Researcher: The binder covers a surface of the YjbR protein from Actinomycetes where strands, loops and helices meet, mixing hydrophobic patches with many charged side chains. It is a 91-residue minibinder.

The target sequence is: MAVIEDVRALGSQLERSYPVYVRGRLKFRVKQIVYVAFSLDEAVMGFAFPKQERGALVAGEPEKFRLPSDSDMRFNWVHAELAALDPTEARELVVDAWRMVVPQKVSRAYDLTHPGGPG

The starting binder is: DDEEFDENDIGLVFDAEEMYDYFDGLDDEAAQQQLLDMFAALDDDEEEYQRAQQMSADDLMEVLFEAMQQRQQQVRDRWHNYYRRRYRRQQ

Predicted starting complex, target first:
């Protein structure tokens, strides 16, 4: 079972990433791009994920993943129930989302120092 | 607010039609600035950023669309490998 504390530190530790609170919701950003956001009760983690793949993700593991709200369907974005993830899985989702919002040089440097990472 | 993205947030939109529609809904200066912020996130070359400051919003969207397609493919590849391993073990 994952909780927000399993991923909170990543928001400041990943290169170029910083955490912010907006109206009580924790978000992780690179510049102004939001790649992770938490629900107010901290039970749901929204994260950047390829739009073409999220239908299969939700269909394959509906206990873990849900589509975002209708207004957010235009984004490459999906929701996860944190309690349905293990902590390693939650961290892998955060790092994968971050890879999409940083230079390739930055994400490759991370992978070289974290060979057991998400991918 | 039901939306996870407020007015100061940039969300990842990779569909060209949705990028155009989203940024066309902003005033020109806001659209340009959001596109430049996305560029600065994806590129660590200061000379390229200075050149990007001279580009139109349409040209910036094209460059960003290509860069995002590359990143999306890498995430798709990692996720397909993850699913393959996980479902194989359940057999």
């Amino acid at each position: 079972m994952a909780v927000i504390e399993d991923v909170r530190a990543l928001g400041s530790q990943l290169e170029r990433s910083y955490p912010v609170y907006v109206r009580g919701r924790l978000k992780f950003r690179v510049k102004q791009i939001v790649y992770v956001a938490f629900s107010l009760d901290e039970a749901v983690m929204g994260f950047a994920f390829p739009k073409q793949e999220r239908g299969a993700l939700v269909a394959g593991e509906p206990e873990k993943f849900r589509l975002p709200s209708d207004s957010d369907m235009r984004f490459n974005w999906v929701h996860a129930e944190l309690a349905a993830l293990d902590p390693t899985e939650a961290r892998e989702l955060v790092v994968d989302a971050w890879r999409m919002v940083v230079p390739q040089k930055v994400s490759r440097a991370y992978d070289l120092t974290h060979p057991g990472g998400p991918g | 607010d039901d939306e996870e993205f407020d007015e100061n947030d940039i969300g990842l939109v990779f569909d060209a039609e949705e990028m155009y529609d989203y940024f066309d809904g902003l005033d020109d200066e806001a659209a340009q600035q959001q596109l430049l912020d996305m560029f600065a996130a994806l590129d660590d070359d200061e000379e390229e950023y200075q050149r990007a400051q001279q580009m139109s919003a349409d040209d910036l969207m094209e460059v960003l669309f290509e860069a995002m397609q590359q990143r999306q493919q890498q995430v798709r590849d990692r996720w397909h490998n993850y699913y393959r391993r996980r479902y194989r073990r359940q057999q």

Modeller: All structures and effects on binding here come from computer modelling, not measurement. The binder lays its acidic N-terminal loop along the target and adds contacts mainly from its second and fourth helices. Each mutant is compared with the baseline, the best design up to that point.

Researcher: Take Glu4Gln with Asp9Ser, both in that loop. Glu4 forms a salt bridge with target Arg25 and hydrogen bonds with Trp77 and His79, while Asp9 pairs with target Lys27 and Arg29.

Modeller: The modelled interaction gets weaker. Gln4 keeps a backbone hydrogen bond to Lys27 and rests against Asp72, and Ser9 only grazes the target. Removing negative charge beside a basic patch is a plausible cause, though neither mutation can be singled out.

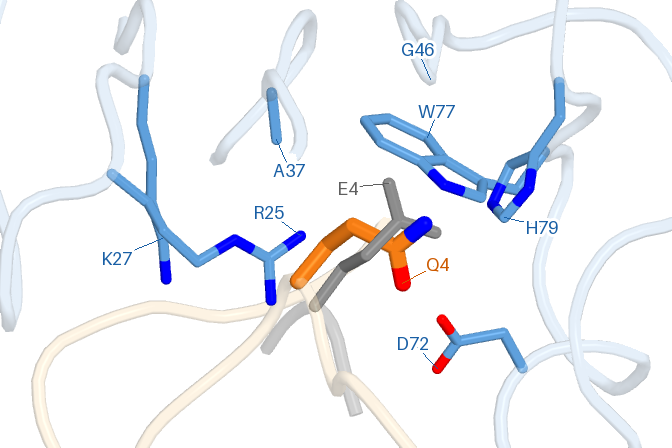
Glu4Gln near target Arg25, Lys27, Trp77 and His79, with the old side chain gray, the new one orange and target residues blue. These views use one predicted model apiece and draw its polar contacts as dashes; a bond that most other predictions lack is treated as absent in the text.

Researcher: What about His80Arg, in the fourth helix? The histidine only brushes target Glu53.

Modeller: The prediction hardly moves, so the baseline stays. Arginine could pair with a glutamate, but this one remains just as loosely in touch with Glu53.

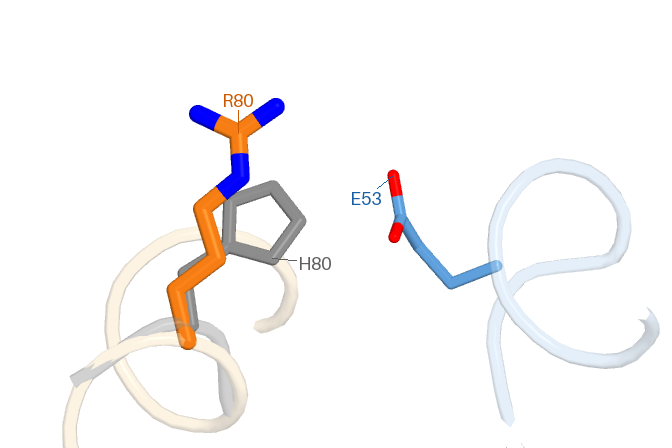
His80Arg beside target Glu53.

Researcher: In the second helix, Ala41 lies against target Lys31, and its backbone hydrogen-bonds to Arg16. How does Ala41Tyr fare?

Modeller: It is a large predicted loss. The model cannot place this mutant reliably, so its contacts are unknown. My inference is that the helix sits too close to the target to admit a ring.

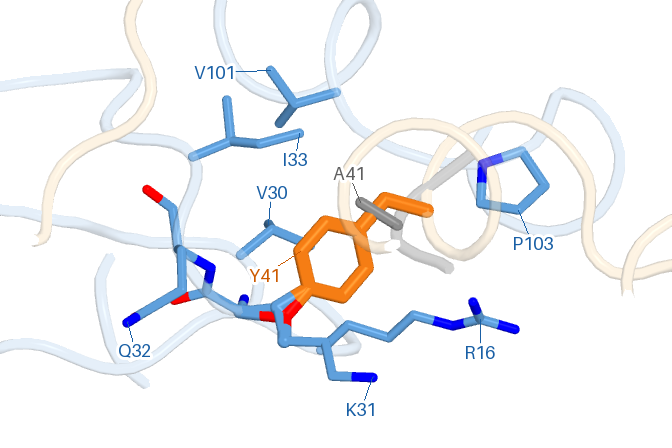
Ala41Tyr among target Arg16, Lys31, Ile33 and Val101.

Researcher: And Ala41Gln, replacing the same alanine with a flexible, polar side chain?

Modeller: That scores far below the baseline too. Gln41 hydrogen-bonds to the backbone of target Val30 and Val101 and touches Lys31 and Ile33, but the bond to Arg16 is gone. Both results suggest that a small residue lets this helix seat properly, and that new hydrogen bonds cannot make up for bulk.

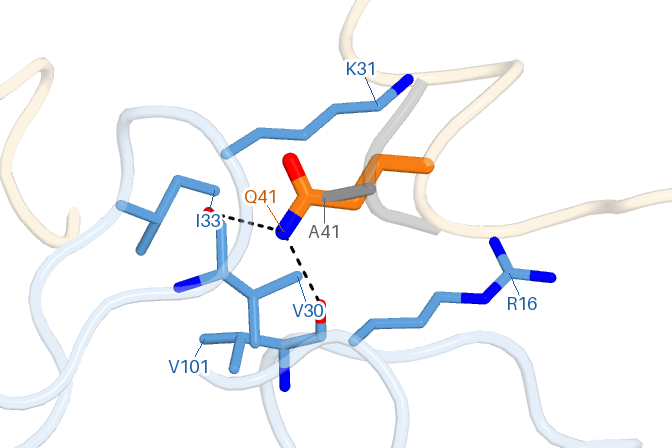
Ala41Gln with target Arg16, Val30, Lys31, Ile33 and Val101.

Researcher: Back in the loop, consider Ile10Pro. The isoleucine leans on target Gln32 and Ile33 and makes backbone-to-backbone hydrogen bonds with Gln32 and Val34.

Modeller: The calculation disfavors it. Pro10 loses those bonds and scarcely reaches Gln32. Proline has no amide hydrogen to donate, so it probably cannot maintain the strand-like pairing.

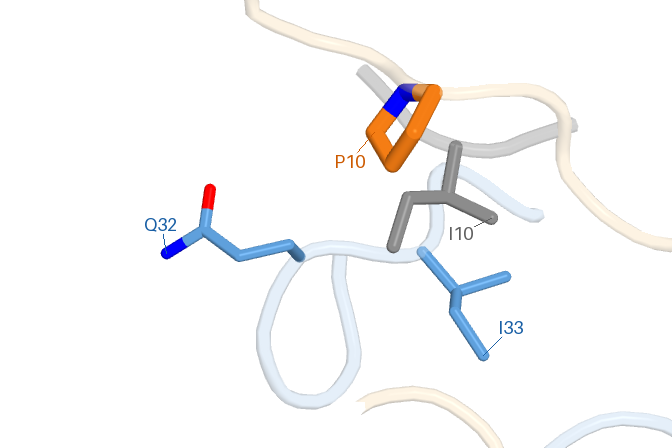
Ile10Pro next to target Gln32 and Ile33.

Researcher: Arg78, in the fourth helix, lies against target Arg99, one positive charge beside another. What does Arg78Phe do?

Modeller: The mutant is much less likely to bind, by the model, and has no dependable placement. The starting contacts don't explain that. Target Asp96 is nearby, so an aromatic ring may simply be a poor match for these charged surroundings.

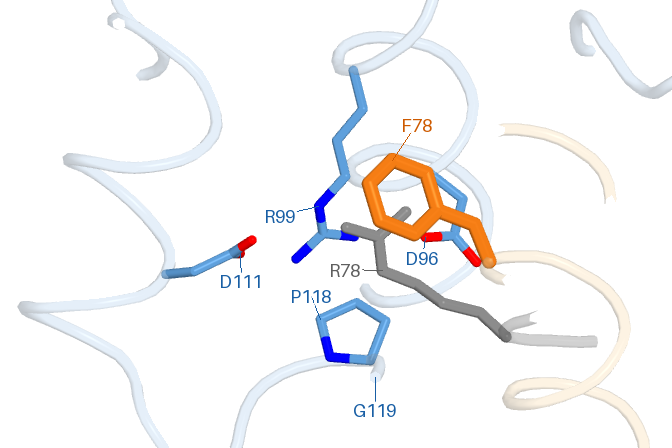
Arg78Phe laid onto the earlier design's pose, near target Asp96 and Arg99.

Researcher: Now Glu4Thr with Arg71Met. Glu4 has its links to target Arg25, Trp77 and His79. Arg71, in the fourth helix, contacts target Met100 and Gln104 and hydrogen-bonds to the backbone of Val102.

Modeller: Together they give a predicted loss. Thr4 hydrogen-bonds to Asp72 and touches Trp77, without the salt bridge. Met71 makes only glancing contact, and its side chain cannot donate a hydrogen bond to Val102. Either change could be responsible.

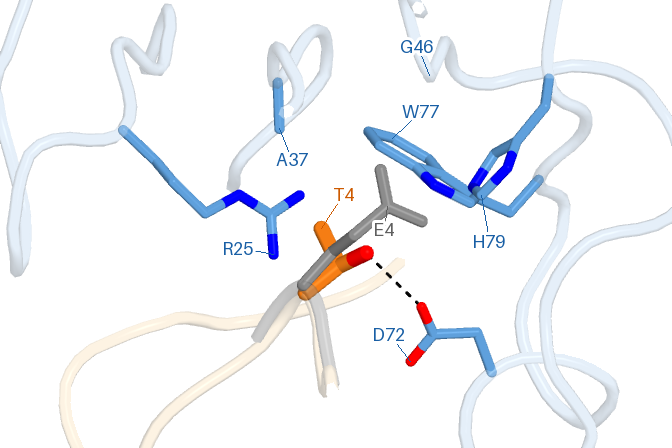
Glu4Thr with target Arg25, Asp72, Trp77 and His79.

Researcher: How about Asp44Ser with Tyr83Val? Asp44, just past the second helix, touches target Pro103 and pairs with Lys105. Tyr83, in the fourth helix, rests on target Leu57 and Glu61.

Modeller: This pair scores below the baseline, which is still the starting design. Ser44 holds Lys105 by a hydrogen bond instead of a salt bridge, and Val83 has no lasting contact. Lost charge and lost reach may both contribute.

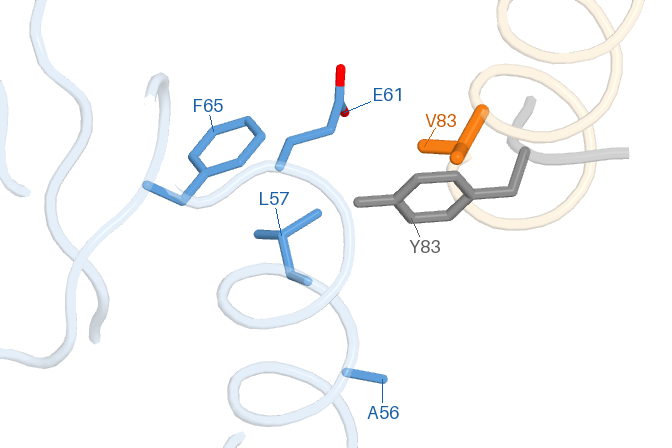
Tyr83Val near target Leu57, Glu61 and Phe65.

Researcher: Gln74, also in the fourth helix, skims target Gln104 and Arg108. Does Gln74Asn matter?

Modeller: The calculation is essentially indifferent. The shorter amide still skims Gln104, so this position seems to contribute little with either residue.

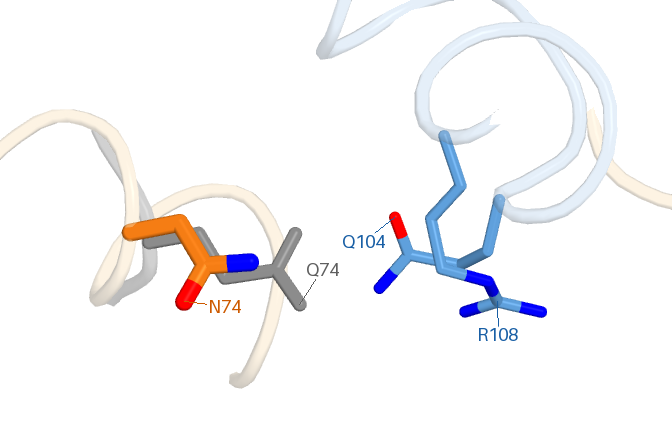
Gln74Asn near target Gln104 and Arg108.

Researcher: Trp79, on the same helix, sits against target Phe49, Leu57 and Leu93. What happens with Trp79Phe?

Modeller: It scores about level with the baseline and is not adopted. Phe79 meets the same residues, which suggests that either aromatic ring can cover this hydrophobic patch.

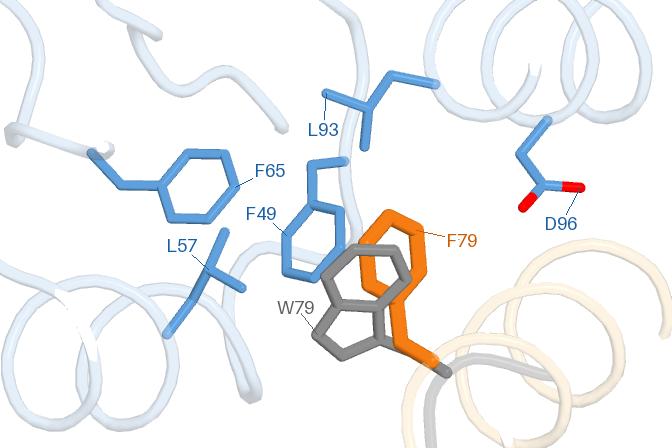
Trp79Phe against target Phe49, Leu57 and Leu93.

Researcher: Then Glu4Leu by itself, replacing the glutamate that engages target Arg25, Trp77 and His79?

Modeller: There is no clear predicted change, and the glutamate stays. Leu4 nestles against target Ala37, Ser39, Trp77 and His79, so hydrophobic contact may compensate for the lost polar bonds. The Arg25 salt bridge appears dispensable here, a caution against blaming the earlier double mutants on position 4 alone.

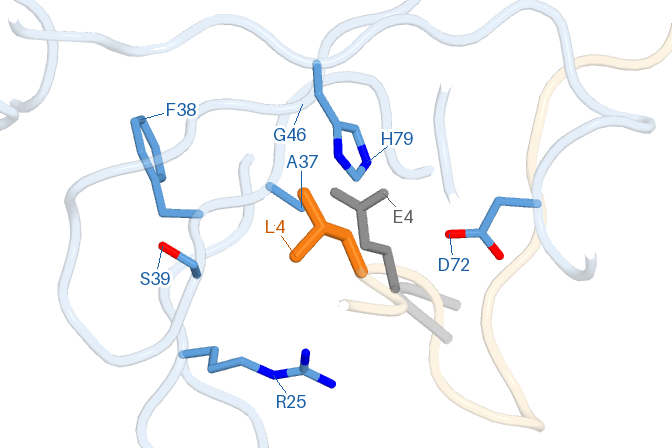
Glu4Leu with target Arg25, Ala37, Ser39 and His79.

Researcher: Further along the loop, Phe14 makes only slight contact with target Asn76. What comes of Phe14Ala?

Modeller: The modelled interaction gets stronger, and this mutant becomes the baseline. Ala14 touches target Lys51 and forms a backbone-to-backbone hydrogen bond with Arg74. Removing a ring that did little probably lets the loop settle closer to the target.

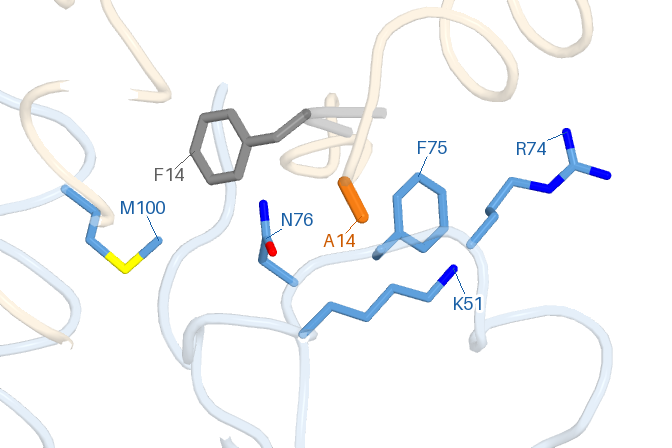
Phe14Ala near target Lys51, Arg74, Phe75 and Asn76.

Researcher: On that background, take Val13Pro. The valine lies against target Phe75.

Modeller: The calculation favors it, so Pro13 is carried forward with Ala14. Its backbone hydrogen-bonds to target Asn76, and Ala14 gains contact with Arg74 and Phe75. Proline may hold the loop in a suitable shape. Unlike Ile10, the residue it replaces had no backbone pairing with the target to lose.

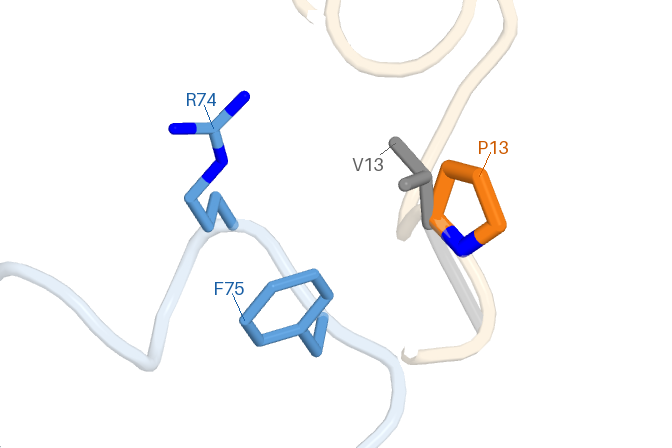
Val13Pro beside target Arg74 and Phe75.

Researcher: Gly11 in the loop is only just within reach of target Phe75. What about Gly11Gln?

Modeller: That is a predicted loss, and it is set aside. Gln11 does settle against Phe75, but binder Phe5 loses contact with that ring and Ala14 with target Arg74. The added side chain may be displacing its neighbours.

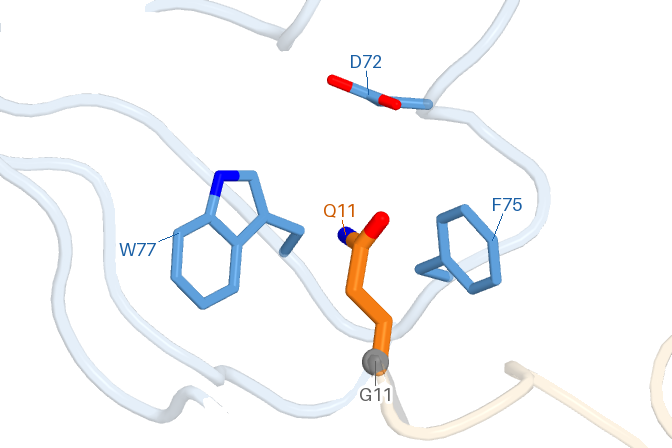
Gly11Gln near target Asp72, Phe75 and Trp77.

Researcher: Suppose Gly11Gln comes with Glu3Phe. In the baseline, Gly11 grazes target Phe75, and Glu3 makes only faint contact with target Arg25 and Lys27.

Modeller: This mutant is more likely to bind, by the model, and both mutations enter the baseline. Gln11 again meets Phe75, while Phe3 lies against target Ala37, Phe38, Ser39, Val44 and His79. Binder Asp2 gains contacts with Ser39 and the Leu40 backbone, though Glu4 leaves Trp77. Since Gly11Gln alone was disfavored, the gain probably comes from Phe3 anchoring the loop on this largely hydrophobic patch.

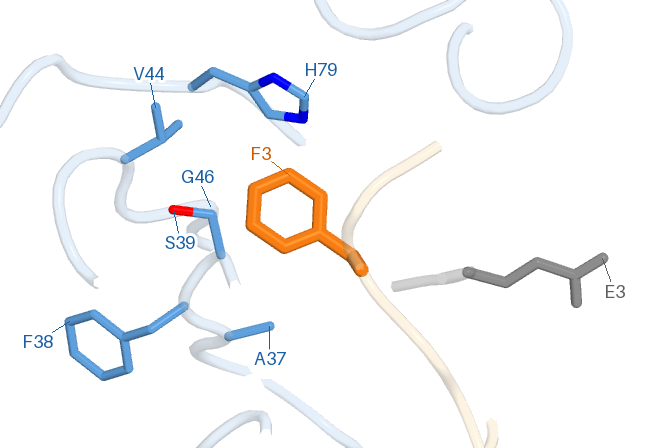
Glu3Phe with target Ala37, Phe38, Ser39, Val44 and His79.

Researcher: Ala14 now touches target Lys51 and Phe75 and pairs its backbone with Arg74. How does Ala14His do?

Modeller: The modelled interaction gets much weaker. His14 keeps those contacts and also leans on Arg74, but binder Asp15 loses its salt bridge with Lys51. As with the original phenylalanine, a ring here may keep the loop from seating well, although the contacts only partly explain so large a drop.

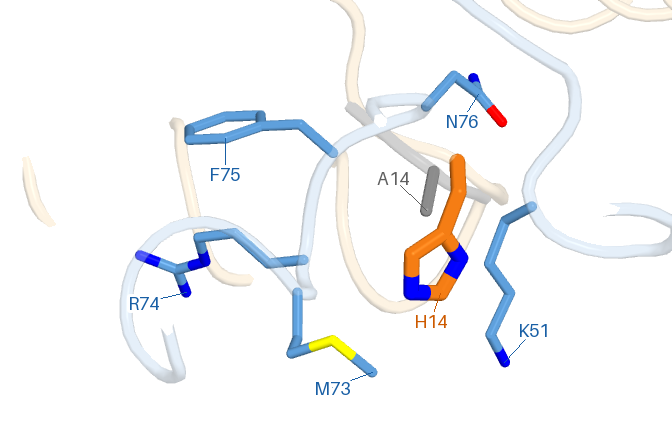
Ala14His among target Lys51, Arg74, Phe75 and Asn76.

Researcher: Leu12 in the loop fits against target Ile33, Met100 and Val101, with its backbone bonded to Asn76. And Leu12Phe?

Modeller: It is strongly disfavored by the calculation. Phe12 retains Ile33, Val101 and the backbone pairing but loses Met100, and Pro13 no longer bonds to Asn76. The pocket seems to suit a branched aliphatic side chain better than a larger, flat ring.

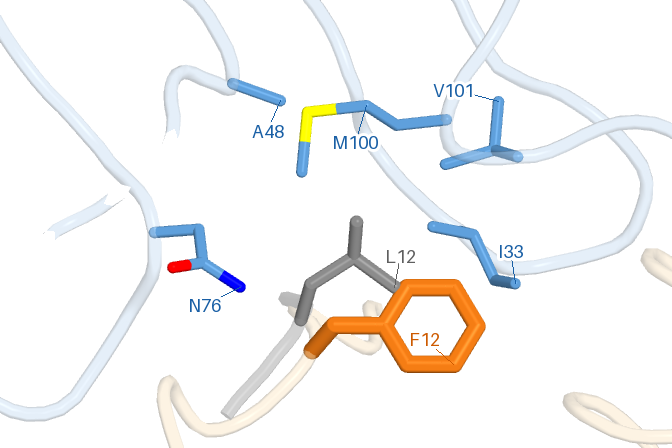
Leu12Phe with target Ile33, Asn76, Met100 and Val101.

Researcher: Which design comes out best overall?

Modeller: The one carrying Glu3Phe, Gly11Gln, Val13Pro and Phe14Ala, all in the N-terminal loop. It scores far above the start, and its interface is predicted with confidence.

Its sequence is: DDFEFDENDIQLPADAEEMYDYFDGLDDEAAQQQLLDMFAALDDDEEEYQRAQQMSADDLMEVLFEAMQQRQQQVRDRWHNYYRRRYRRQQ

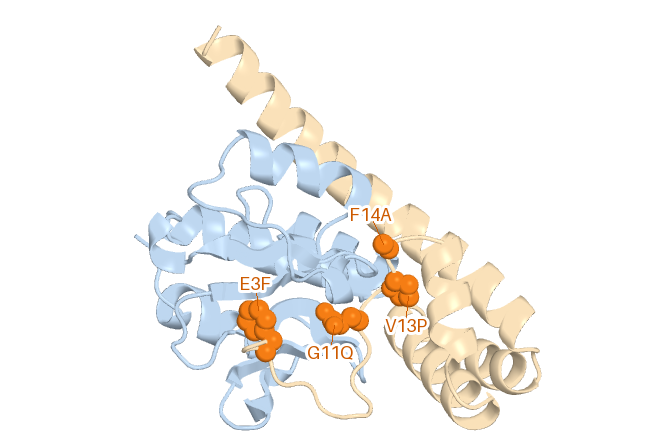
The whole final complex, with the target pale blue, the binder pale orange and the side chains that differ from the start as orange spheres.

Researcher: So what does this target want from a binder?

Modeller: The predictions favor a loop that lies close and pairs its backbone with the target: binder position 10 with Gln32 and Val34, position 12 with Asn76, and position 14 with Arg74. They favor phenylalanine at 3 on the patch around target Ala37 and Val44, leucine at 12 against Ile33, Met100 and Val101, proline at 13, and alanine at 14 and 41. Gln11 shows no benefit of its own.

On the fourth helix, they favor keeping Arg78, which pairs with target Asp96 in the final model, while either tryptophan or phenylalanine at 79 can cover Phe49, Leu57 and Leu93. Binder Asp9, Asp44, Arg71 and Tyr83 look worth retaining, though each was changed only as part of a pair. Positions 74 and 80 tolerate the similar residues tried, and 4 accepts leucine. By these calculations, the things to avoid are proline at 10, a ring at 12, 14 or 78, and added bulk at 41, even when it brings new contacts.